The target is a ParB/Sulfiredoxin domain-containing protein from Actinomycetes.

Target sequence: MTVNWLDKPEDHDYQAATDYLTLVGEVDVVKRTVKALRNATLEYRKAKDILRAAHLDMLPKTNAHVARDLAKIAKDKSLSPILLVRGDARIGARLEIADGYHRVCASYLTDENTDIPCHLVSWA

Starting nanobody sequence: EVQLVESGGGLVQPGRSLTLSCAASGFTISKYPMGWYRQAPGKQRELVAAIRTGSTNYADSVKGRFTISRDNAKNSIYLQMNSLRPEDTALYYCAAYSKEDDESYWGQGTQVTVSS

Backbone model:
């Protein structure tokens, strides 16, 4: 079974990313960073690398959001690419999954070797 | 059941200080980003300050005047508000974000009024 992906994130994904990032970054920095995310091109990463860099656990299929994404995959529906903000080892900042944590988990549970499309930018 | 209960609001003169408290129950606050938000009449709710292990974040309008802190033993967060201005008048909410559930949990809010 393979995971199908959209060519680019949907507009509401950027709003979700903004809502999350304002918890961990200053508003003006977040606005510039989300603008950079909109203009980024696709890169590809493995689920384990994303989760390890973000210091996040693999969520089980019993998580309601993971289950919804697994159901989409089972119906051959496409998932949005993941929105990522690069960490900075100089200041101890972890990678941020600005949007798509559950899609990363669902993708891994389907095929752990999937190359996950993402927009990855630095804090701006 | 997740609950957040704010306290410490009130009426104060410009230039004075207040400390807001938010007591959490039903979850362990050290695992989640938490924050203070405020909403003035006719305005959108805005983030004031946020805290998680290893980082804090402030709105530009309060930086240097407000300090967010956390006491894991009391399962509570606080907002120390110094040098209060009339523009700080708002209903202040405590919130916690669960990335696992993609959901925010909100308190009922505590009113802060700074009269000139």
């Amino acid at each position: 079974m393979t995971v199908n992906w959209l060519d680019k994130p949907e507009d509401h994904d950027y709003q979700a990313a903004t809502d999350y990032l304002t918890l961990v970054g200053e508003v003006d920095v977040v606005k510039r960073t989300v603008k950079a995310l909109r203009n980024a091109t696709l890169e590809y990463r493995k689920a384990k690398d994303i989760l390890r860099a973000a210091h996040l656990d693999m969520l089980p299929k019993t998580n309601a959001h993971v289950a919804r994404d697994l159901a989409k995959i089972a119906k051959d529906k496409s998932l949005s690419p993941i929105l990522l903000v690069r960490g900075d080892a100089r200041i101890g900042a972890r990678l941020e999954i600005a949007d798509g944590y559950h899609r990363v988990c669902a993708s891994y549970l389907t095929d752990e070797n999937t190359d996950i499309p993402c927009h990855l930018v630095s804090w701006a | 059941e997740v609950q957040l209960v704010e306290s410490g609001g009130g009426l104060v003169q410009p230039g004075r200080s207040l400390t807001l408290s938010c007591a959490a129950s039903g979850f362990t606050i050290s695992k989640y980003p938490m924050g203070w938000y405020r909403q003035a009449p006719g305005k959108q709710r805005e983030l004031v300050a946020a805290i998680r292990t290893g980082s804090t974040n402030y709105a530009d309008s309060v930086k240097g005047r407000f300090t967010i802190s956390r006491d894991n033993a009391k399962n509570s967060i606080y907002l120390q508000m110094n040098s209060l201005r009339p523009e700080d008048t708002a209903l202040y909410y405590c919130a916690a974000y669960s990335k696992e559930d993609d959901e925010s949990y909100w308190g009922q809010g505590t009113q802060v009024t700074v009269s000139s």

All structures and binding effects here are computed predictions, not measurements.

Does D101Q+D102N damage the interface of the starting nanobody, our baseline? In its CDR3, Asp101 hydrogen-bonds through its backbone to target His65, and Asp102 rests against that histidine. Yes, predicted binding suffers greatly, and the baseline stays. No reliable pose emerges, so we cannot single out either mutation.

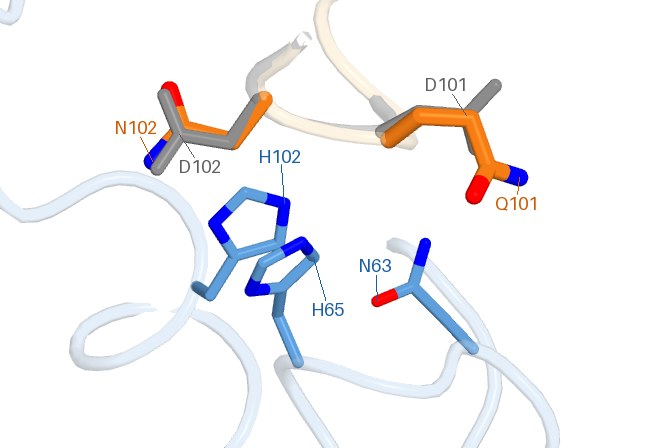
D101Q+D102N laid onto the earlier pose, with old side chains gray, new ones orange, and target Asn63, His65 and His102 blue. Here and below, any dashes link polar atoms that lie close in one sampled model; the text counts only contacts that most of the models share.

Does the T53D mutant bind more tightly than the baseline? Thr53, in the binder's CDR2, has no steady partner. Yes, it is predicted to bind far more tightly, and becomes the baseline. Asp53 forms a salt bridge with target Arg94, which probably outweighs binder Asn57's lost hydrogen bond to the backbone of target Glu26.

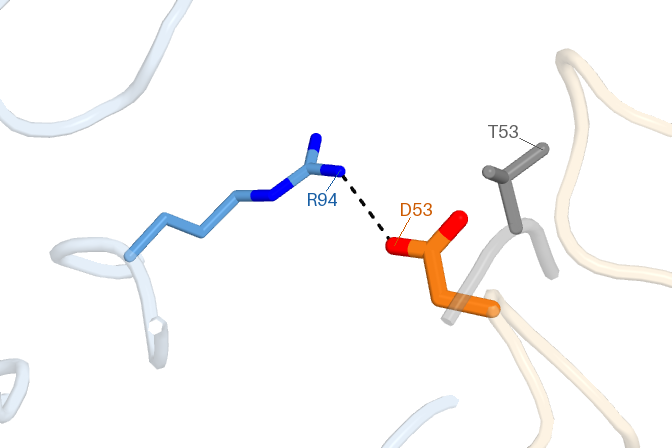
T53D beside target Arg94.

Could S104K, at a CDR3 serine with no lasting target contact, cost the binder some grip? No, the modelled grip tightens, and the mutation is kept. Lys104 finds no steady partner either, although binder Asn57 regains its bond to target Glu26. The benefit may be indirect.

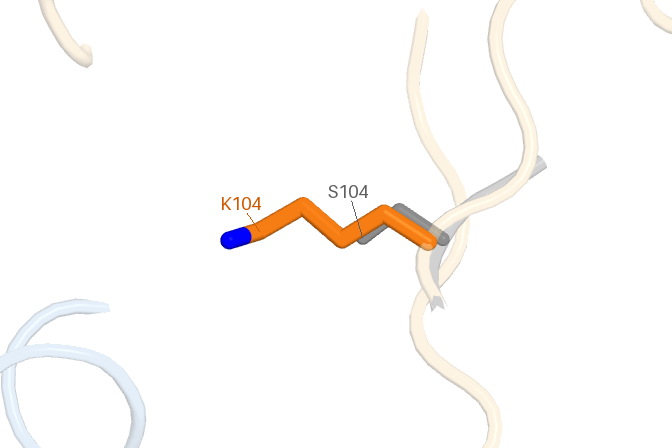
S104K, with no target residue near enough to draw.

Would Y97F+D101L harm the interface? In CDR3, Tyr97 lies against target Tyr20 and Leu23, while Asp101's backbone bonds to target His65. Yes, binding is expected to suffer, so both are dropped. The new residues keep those contacts, but binder Asn57 loses its bonds to the backbone of target Gly25 and Glu26. This pair alone cannot tell us which mutation is responsible.

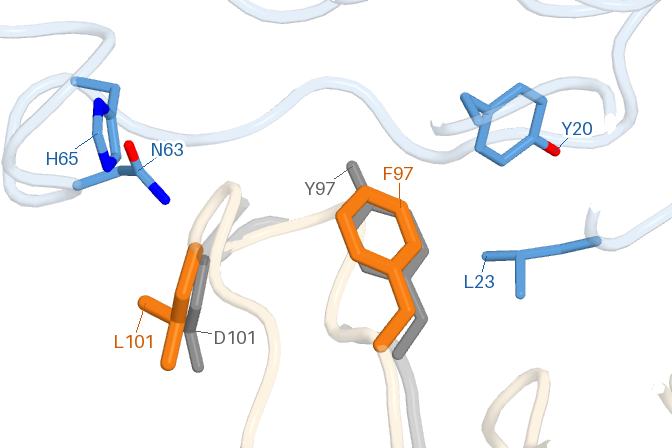
Y97F+D101L with target Tyr20, Leu23, Asn63 and His65.

Does D102P, replacing the CDR3 aspartate that leans on target His65, give tighter binding? No, predicted binding is far weaker, and Asp102 stays. Proline touches target His65 and His102, but binder Asp101 trades its backbone bond to His65 for simple packing, and binder Lys99 stops packing against target Ile97. The rigid ring probably distorts the loop.

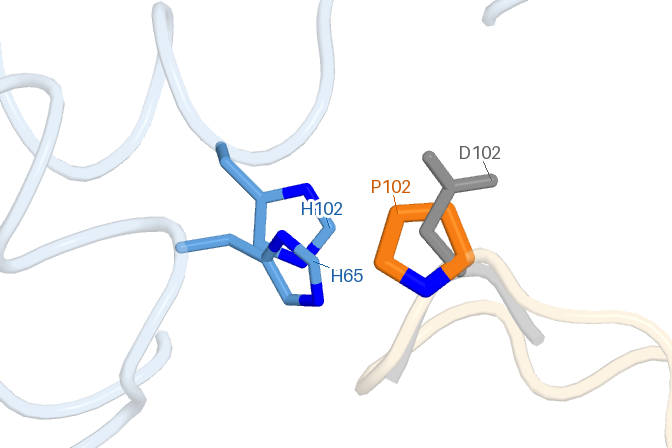
D102P with target His65 and His102.

Could D101T loosen the binder's hold, given that Asp101 bonds to target His65 through its backbone? Yes, the computed hold loosens, and the mutant is set aside. Thr101 keeps that bond, yet binder Pro33 loses target Leu23, and binder Asn57 loses its bonds to the backbone of target Thr22 and Glu26. Perhaps the whole nanobody sits differently.

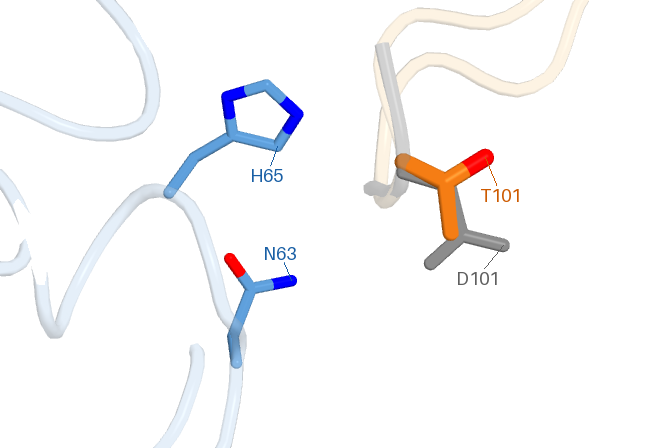
D101T with target Asn63 and His65.

Can you tell whether P33I+Y97P damages the interface? Pro33 in CDR1 touches target Leu23, and binder Tyr97 touches both that leucine and target Tyr20. It does: predicted binding suffers badly, and neither is kept. With no dependable pose, we can only suspect that proline disrupts CDR3; the isoleucine may share the blame.

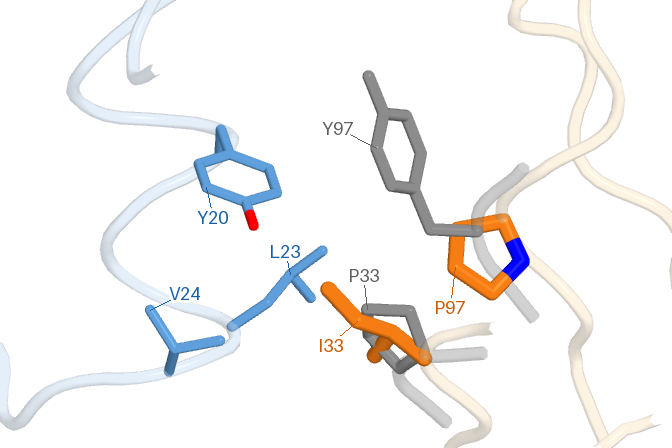
P33I+Y97P with target Tyr20, Leu23 and Val24.

Does the P33L+D53G mutant bind more tightly? It replaces the proline against target Leu23 and the aspartate paired with target Arg94. Yes, modelled binding is far tighter, making this the baseline. Gly53 gives up the salt bridge, but Leu33 reaches target Leu23 and Val24. In the binder's framework, Tyr37 now meets Leu23 and hydrogen-bonds to its backbone, while Leu47 meets Val24.

Binder Ala50, Arg52 and Asn57 lose contacts with target Leu23, Val24 and Thr22, respectively. Better burial of the hydrophobic patch plausibly outweighs these losses, though neither mutation can be credited alone.

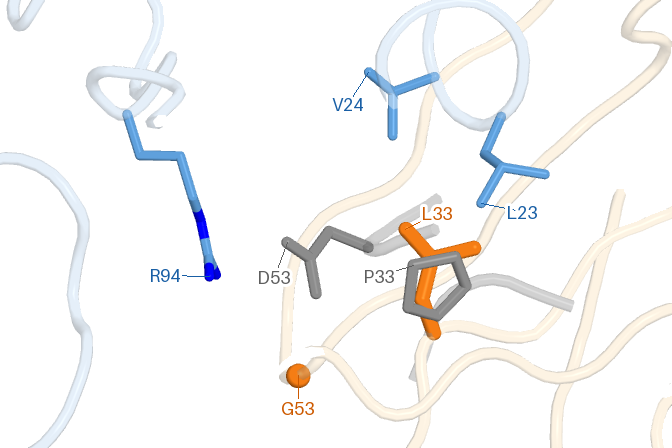
P33L+D53G with target Leu23, Val24 and Arg94.

Could Y97S cost some grip where the binder's tyrosine covers target Tyr20 and Leu23? Yes, the predicted grip loosens, so Tyr97 remains. Serine only grazes Leu23 and seems too small to cover this helical surface.

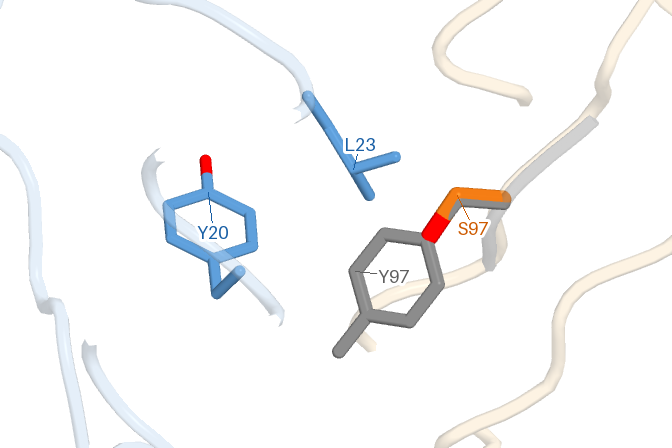
Y97S with target Tyr20 and Leu23.

Does K99M hurt the interface? Lys99 in CDR3 nestles among target Tyr20, Leu56, Ile97 and Tyr101, and hydrogen-bonds to Ile97's backbone. No, binding is expected to hold about level, and the baseline is unchanged. Methionine keeps the packing except at Ile97, and its backbone bonds to target His102. Binder Arg52 shifts from target Tyr20 and Glu96 to Ala54, His55 and Leu56. A long side chain may matter more here than charge.

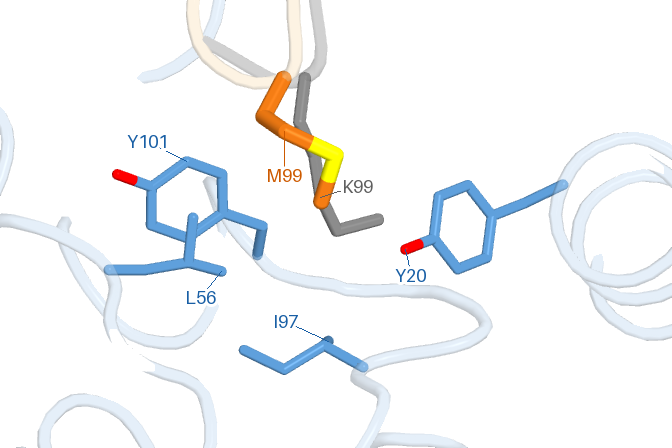
K99M among target Tyr20, Leu56, Ile97 and Tyr101.

Is S55F+N57W a tighter binder than the baseline? In CDR2, Ser55 brushes target Arg94, and Asn57 now bonds to the backbone of target Val24. No, it is computed to bind far less tightly, and is discarded. Phe55 finds no steady partner, while Trp57 lies across target Val24, Gly25 and Glu26 without the hydrogen bond. Binder Tyr37 loses its hold on target Leu23, and binder Leu47 slips from Gly25 to Leu23. The added bulk may displace the framework.

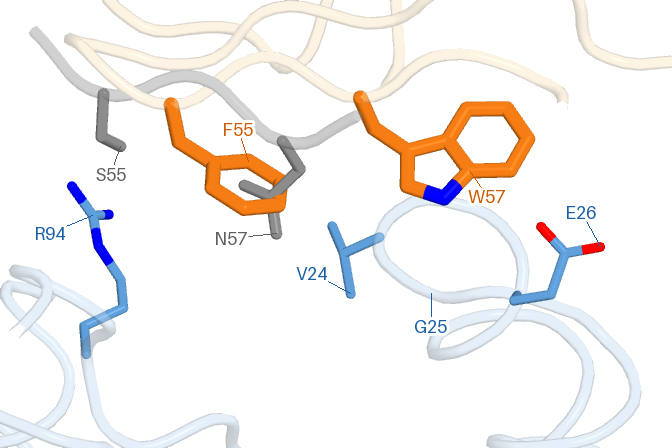
S55F+N57W with target Val24, Gly25, Glu26 and Arg94.

Could Y97F alone weaken the grip, with the binder's tyrosine resting on target Tyr20 and Leu23? No, the modelled grip stays much as before, and we keep the baseline. Phenylalanine preserves both contacts, suggesting that the hydroxyl is dispensable.

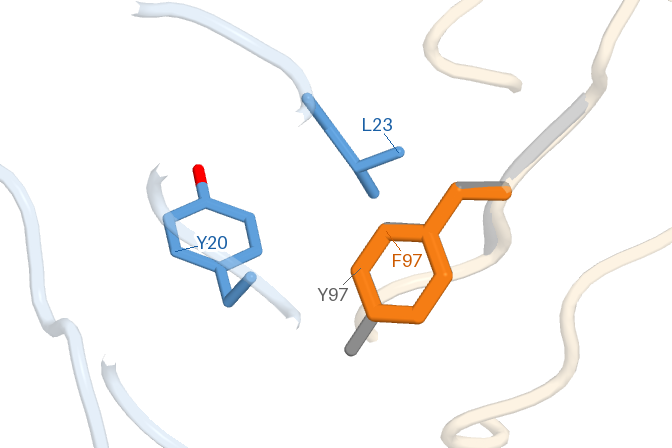
Y97F with target Tyr20 and Leu23.

Would E100A damage the interface? Glu100 in CDR3 touches target Leu59, sits near the like charge of target Asp57, and bonds through its backbone to target Asn63 and His102. No, predicted binding holds, without a gain to carry forward. Alanine keeps the packing and backbone bonds, and binder Ser55 gains a hydrogen bond to target Arg94. Since removing the charge changes little, the backbone probably does most of the work.

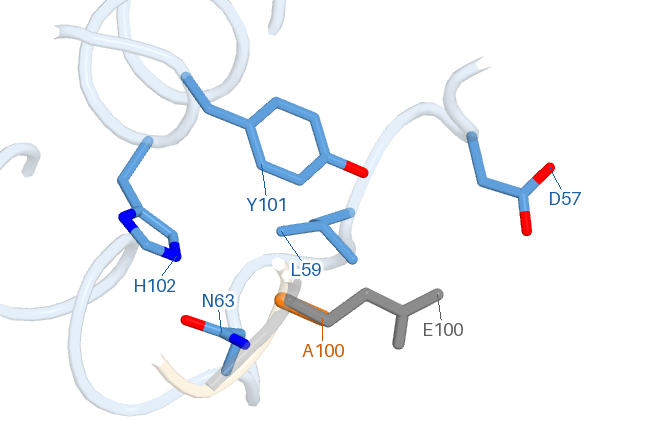
E100A with target Asp57, Leu59, Asn63, Tyr101 and His102.

Does Y97I tighten binding by exchanging the ring against target Tyr20 and Leu23 for a branched chain? No, computed binding is far weaker, and tyrosine stays. Isoleucine reaches Leu23 but loses Tyr20. Hydrophobicity alone seems insufficient: of the residues tried, only the aromatic ones span both.

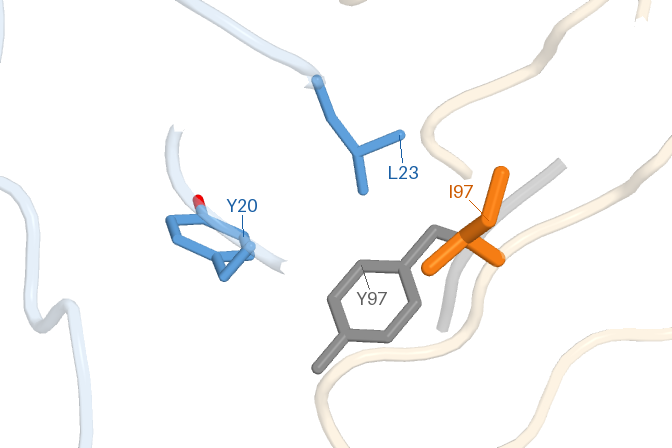
Y97I with target Tyr20 and Leu23.

Might A59T, at the CDR2 alanine touching target Glu26, cost any grip? No, the predicted grip is about the same, and the baseline stands. Threonine keeps the contact and adds a hydrogen bond to Glu26, which may merely replace one with water.

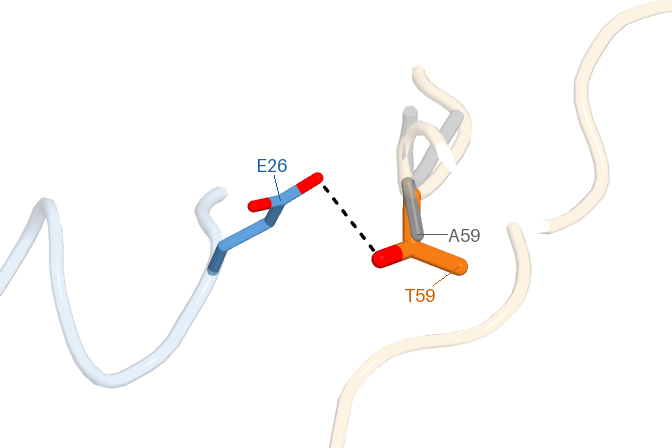
A59T beside target Glu26.

Does A50L harm the interface, where this CDR2 alanine only skims target Leu23? No, binding is expected to stay level, and Ala50 is retained. Leucine meets target Val24, but binder Asn57 loses its bond to that residue's backbone, so gain and loss may cancel.

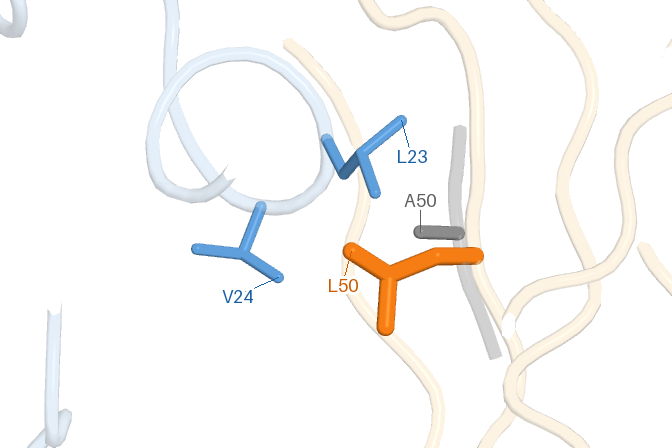
A50L with target Leu23 and Val24.

Does the D101H mutant bind more tightly, replacing the aspartate whose backbone bonds to target His65? No, it is predicted to bind about as tightly, and is not adopted. The bond persists, and binder Glu100 no longer sits close to target Asp57. Negative charge thus seems unnecessary at position 101 on this baseline; the local contacts do not explain why threonine fared worse earlier.

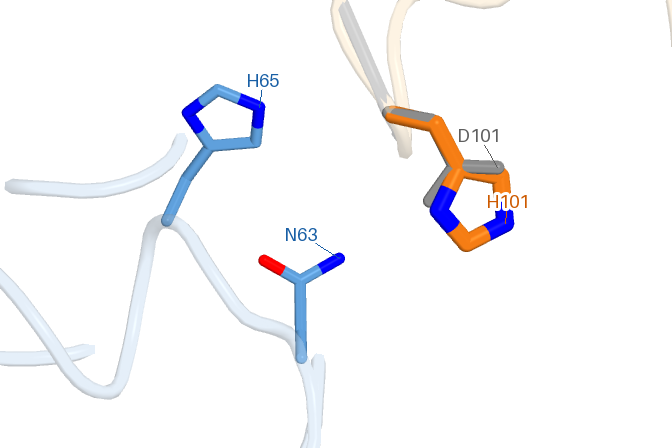
D101H with target Asn63 and His65.

Could Y97F+E100P cost the binder its grip? Tyr97 covers target Tyr20 and Leu23, while Glu100, near target Asp57, touches Leu59 and makes backbone bonds to Asn63 and His102. Yes, the modelled grip loosens sharply, and the pair is rejected. No trustworthy pose is found. Because Y97F alone is tolerated, suspicion falls on proline, which constrains the backbone and lacks an amide hydrogen to donate.

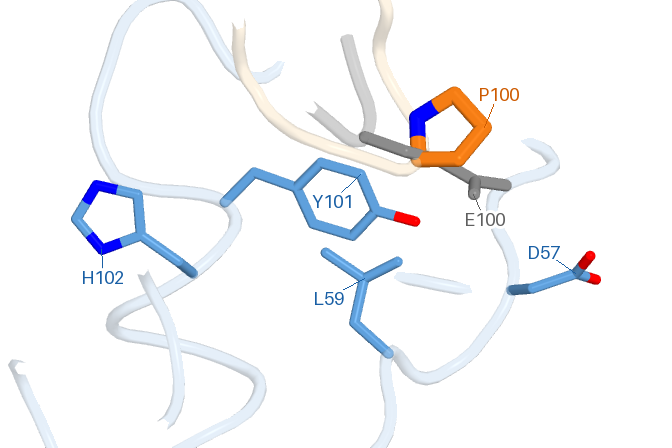
E100P with target Asp57, Leu59, Tyr101 and His102.

Would you expect D102T to damage the interface where binder Asp102 rests on target His65? No, predicted binding holds about steady, leaving the baseline in place. Threonine makes only glancing contact with target His65 and His102, so close packing here probably matters less than loop shape.

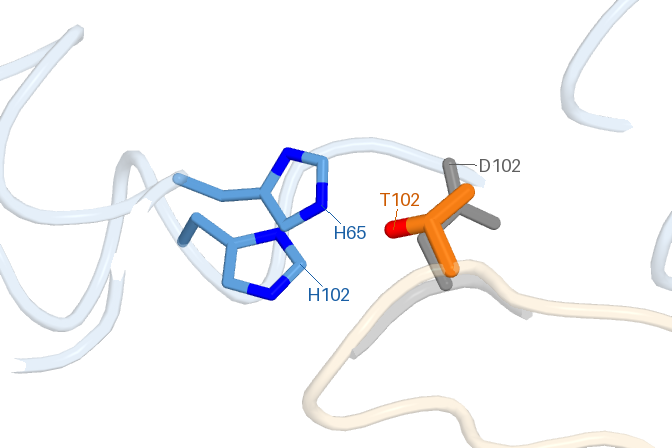
D102T with target His65 and His102.

The best design in the series is P33L+T53G+S104K relative to the start, with a confidently modelled interface and far better predicted binding.

Final sequence: EVQLVESGGGLVQPGRSLTLSCAASGFTISKYLMGWYRQAPGKQRELVAAIRGGSTNYADSVKGRFTISRDNAKNSIYLQMNSLRPEDTALYYCAAYSKEDDEKYWGQGTQVTVSS

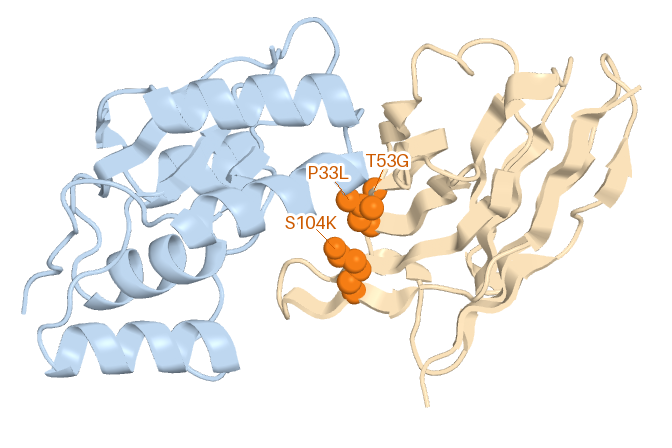
The final complex, with the target pale blue, the binder pale orange, and side chains that differ from the start as orange spheres.

So what does this target want? The predictions favor hydrophobic cover over its Leu23 and Val24, supplied by binder Leu33, Tyr37 and Leu47, and an aromatic ring at binder position 97 spanning target Tyr20 and Leu23. They favor a long side chain at 99, either lysine or methionine, and a CDR3 backbone able to bond to target Asn63, His65 and His102. Lysine is preferred to serine at binder position 104, where it ends up against target Leu23.

In CDR2, the favored design has Asn57 bonding to the target's backbone and Arg52 pairing with target Glu96. Aspartate at 53 helps alongside Pro33, but the best design does without its salt bridge. The predictions disfavor proline at the CDR3 positions tried, nonaromatic residues at 97, threonine at 101, the paired amides at 101 and 102, and bulky rings at 55 and 57 together.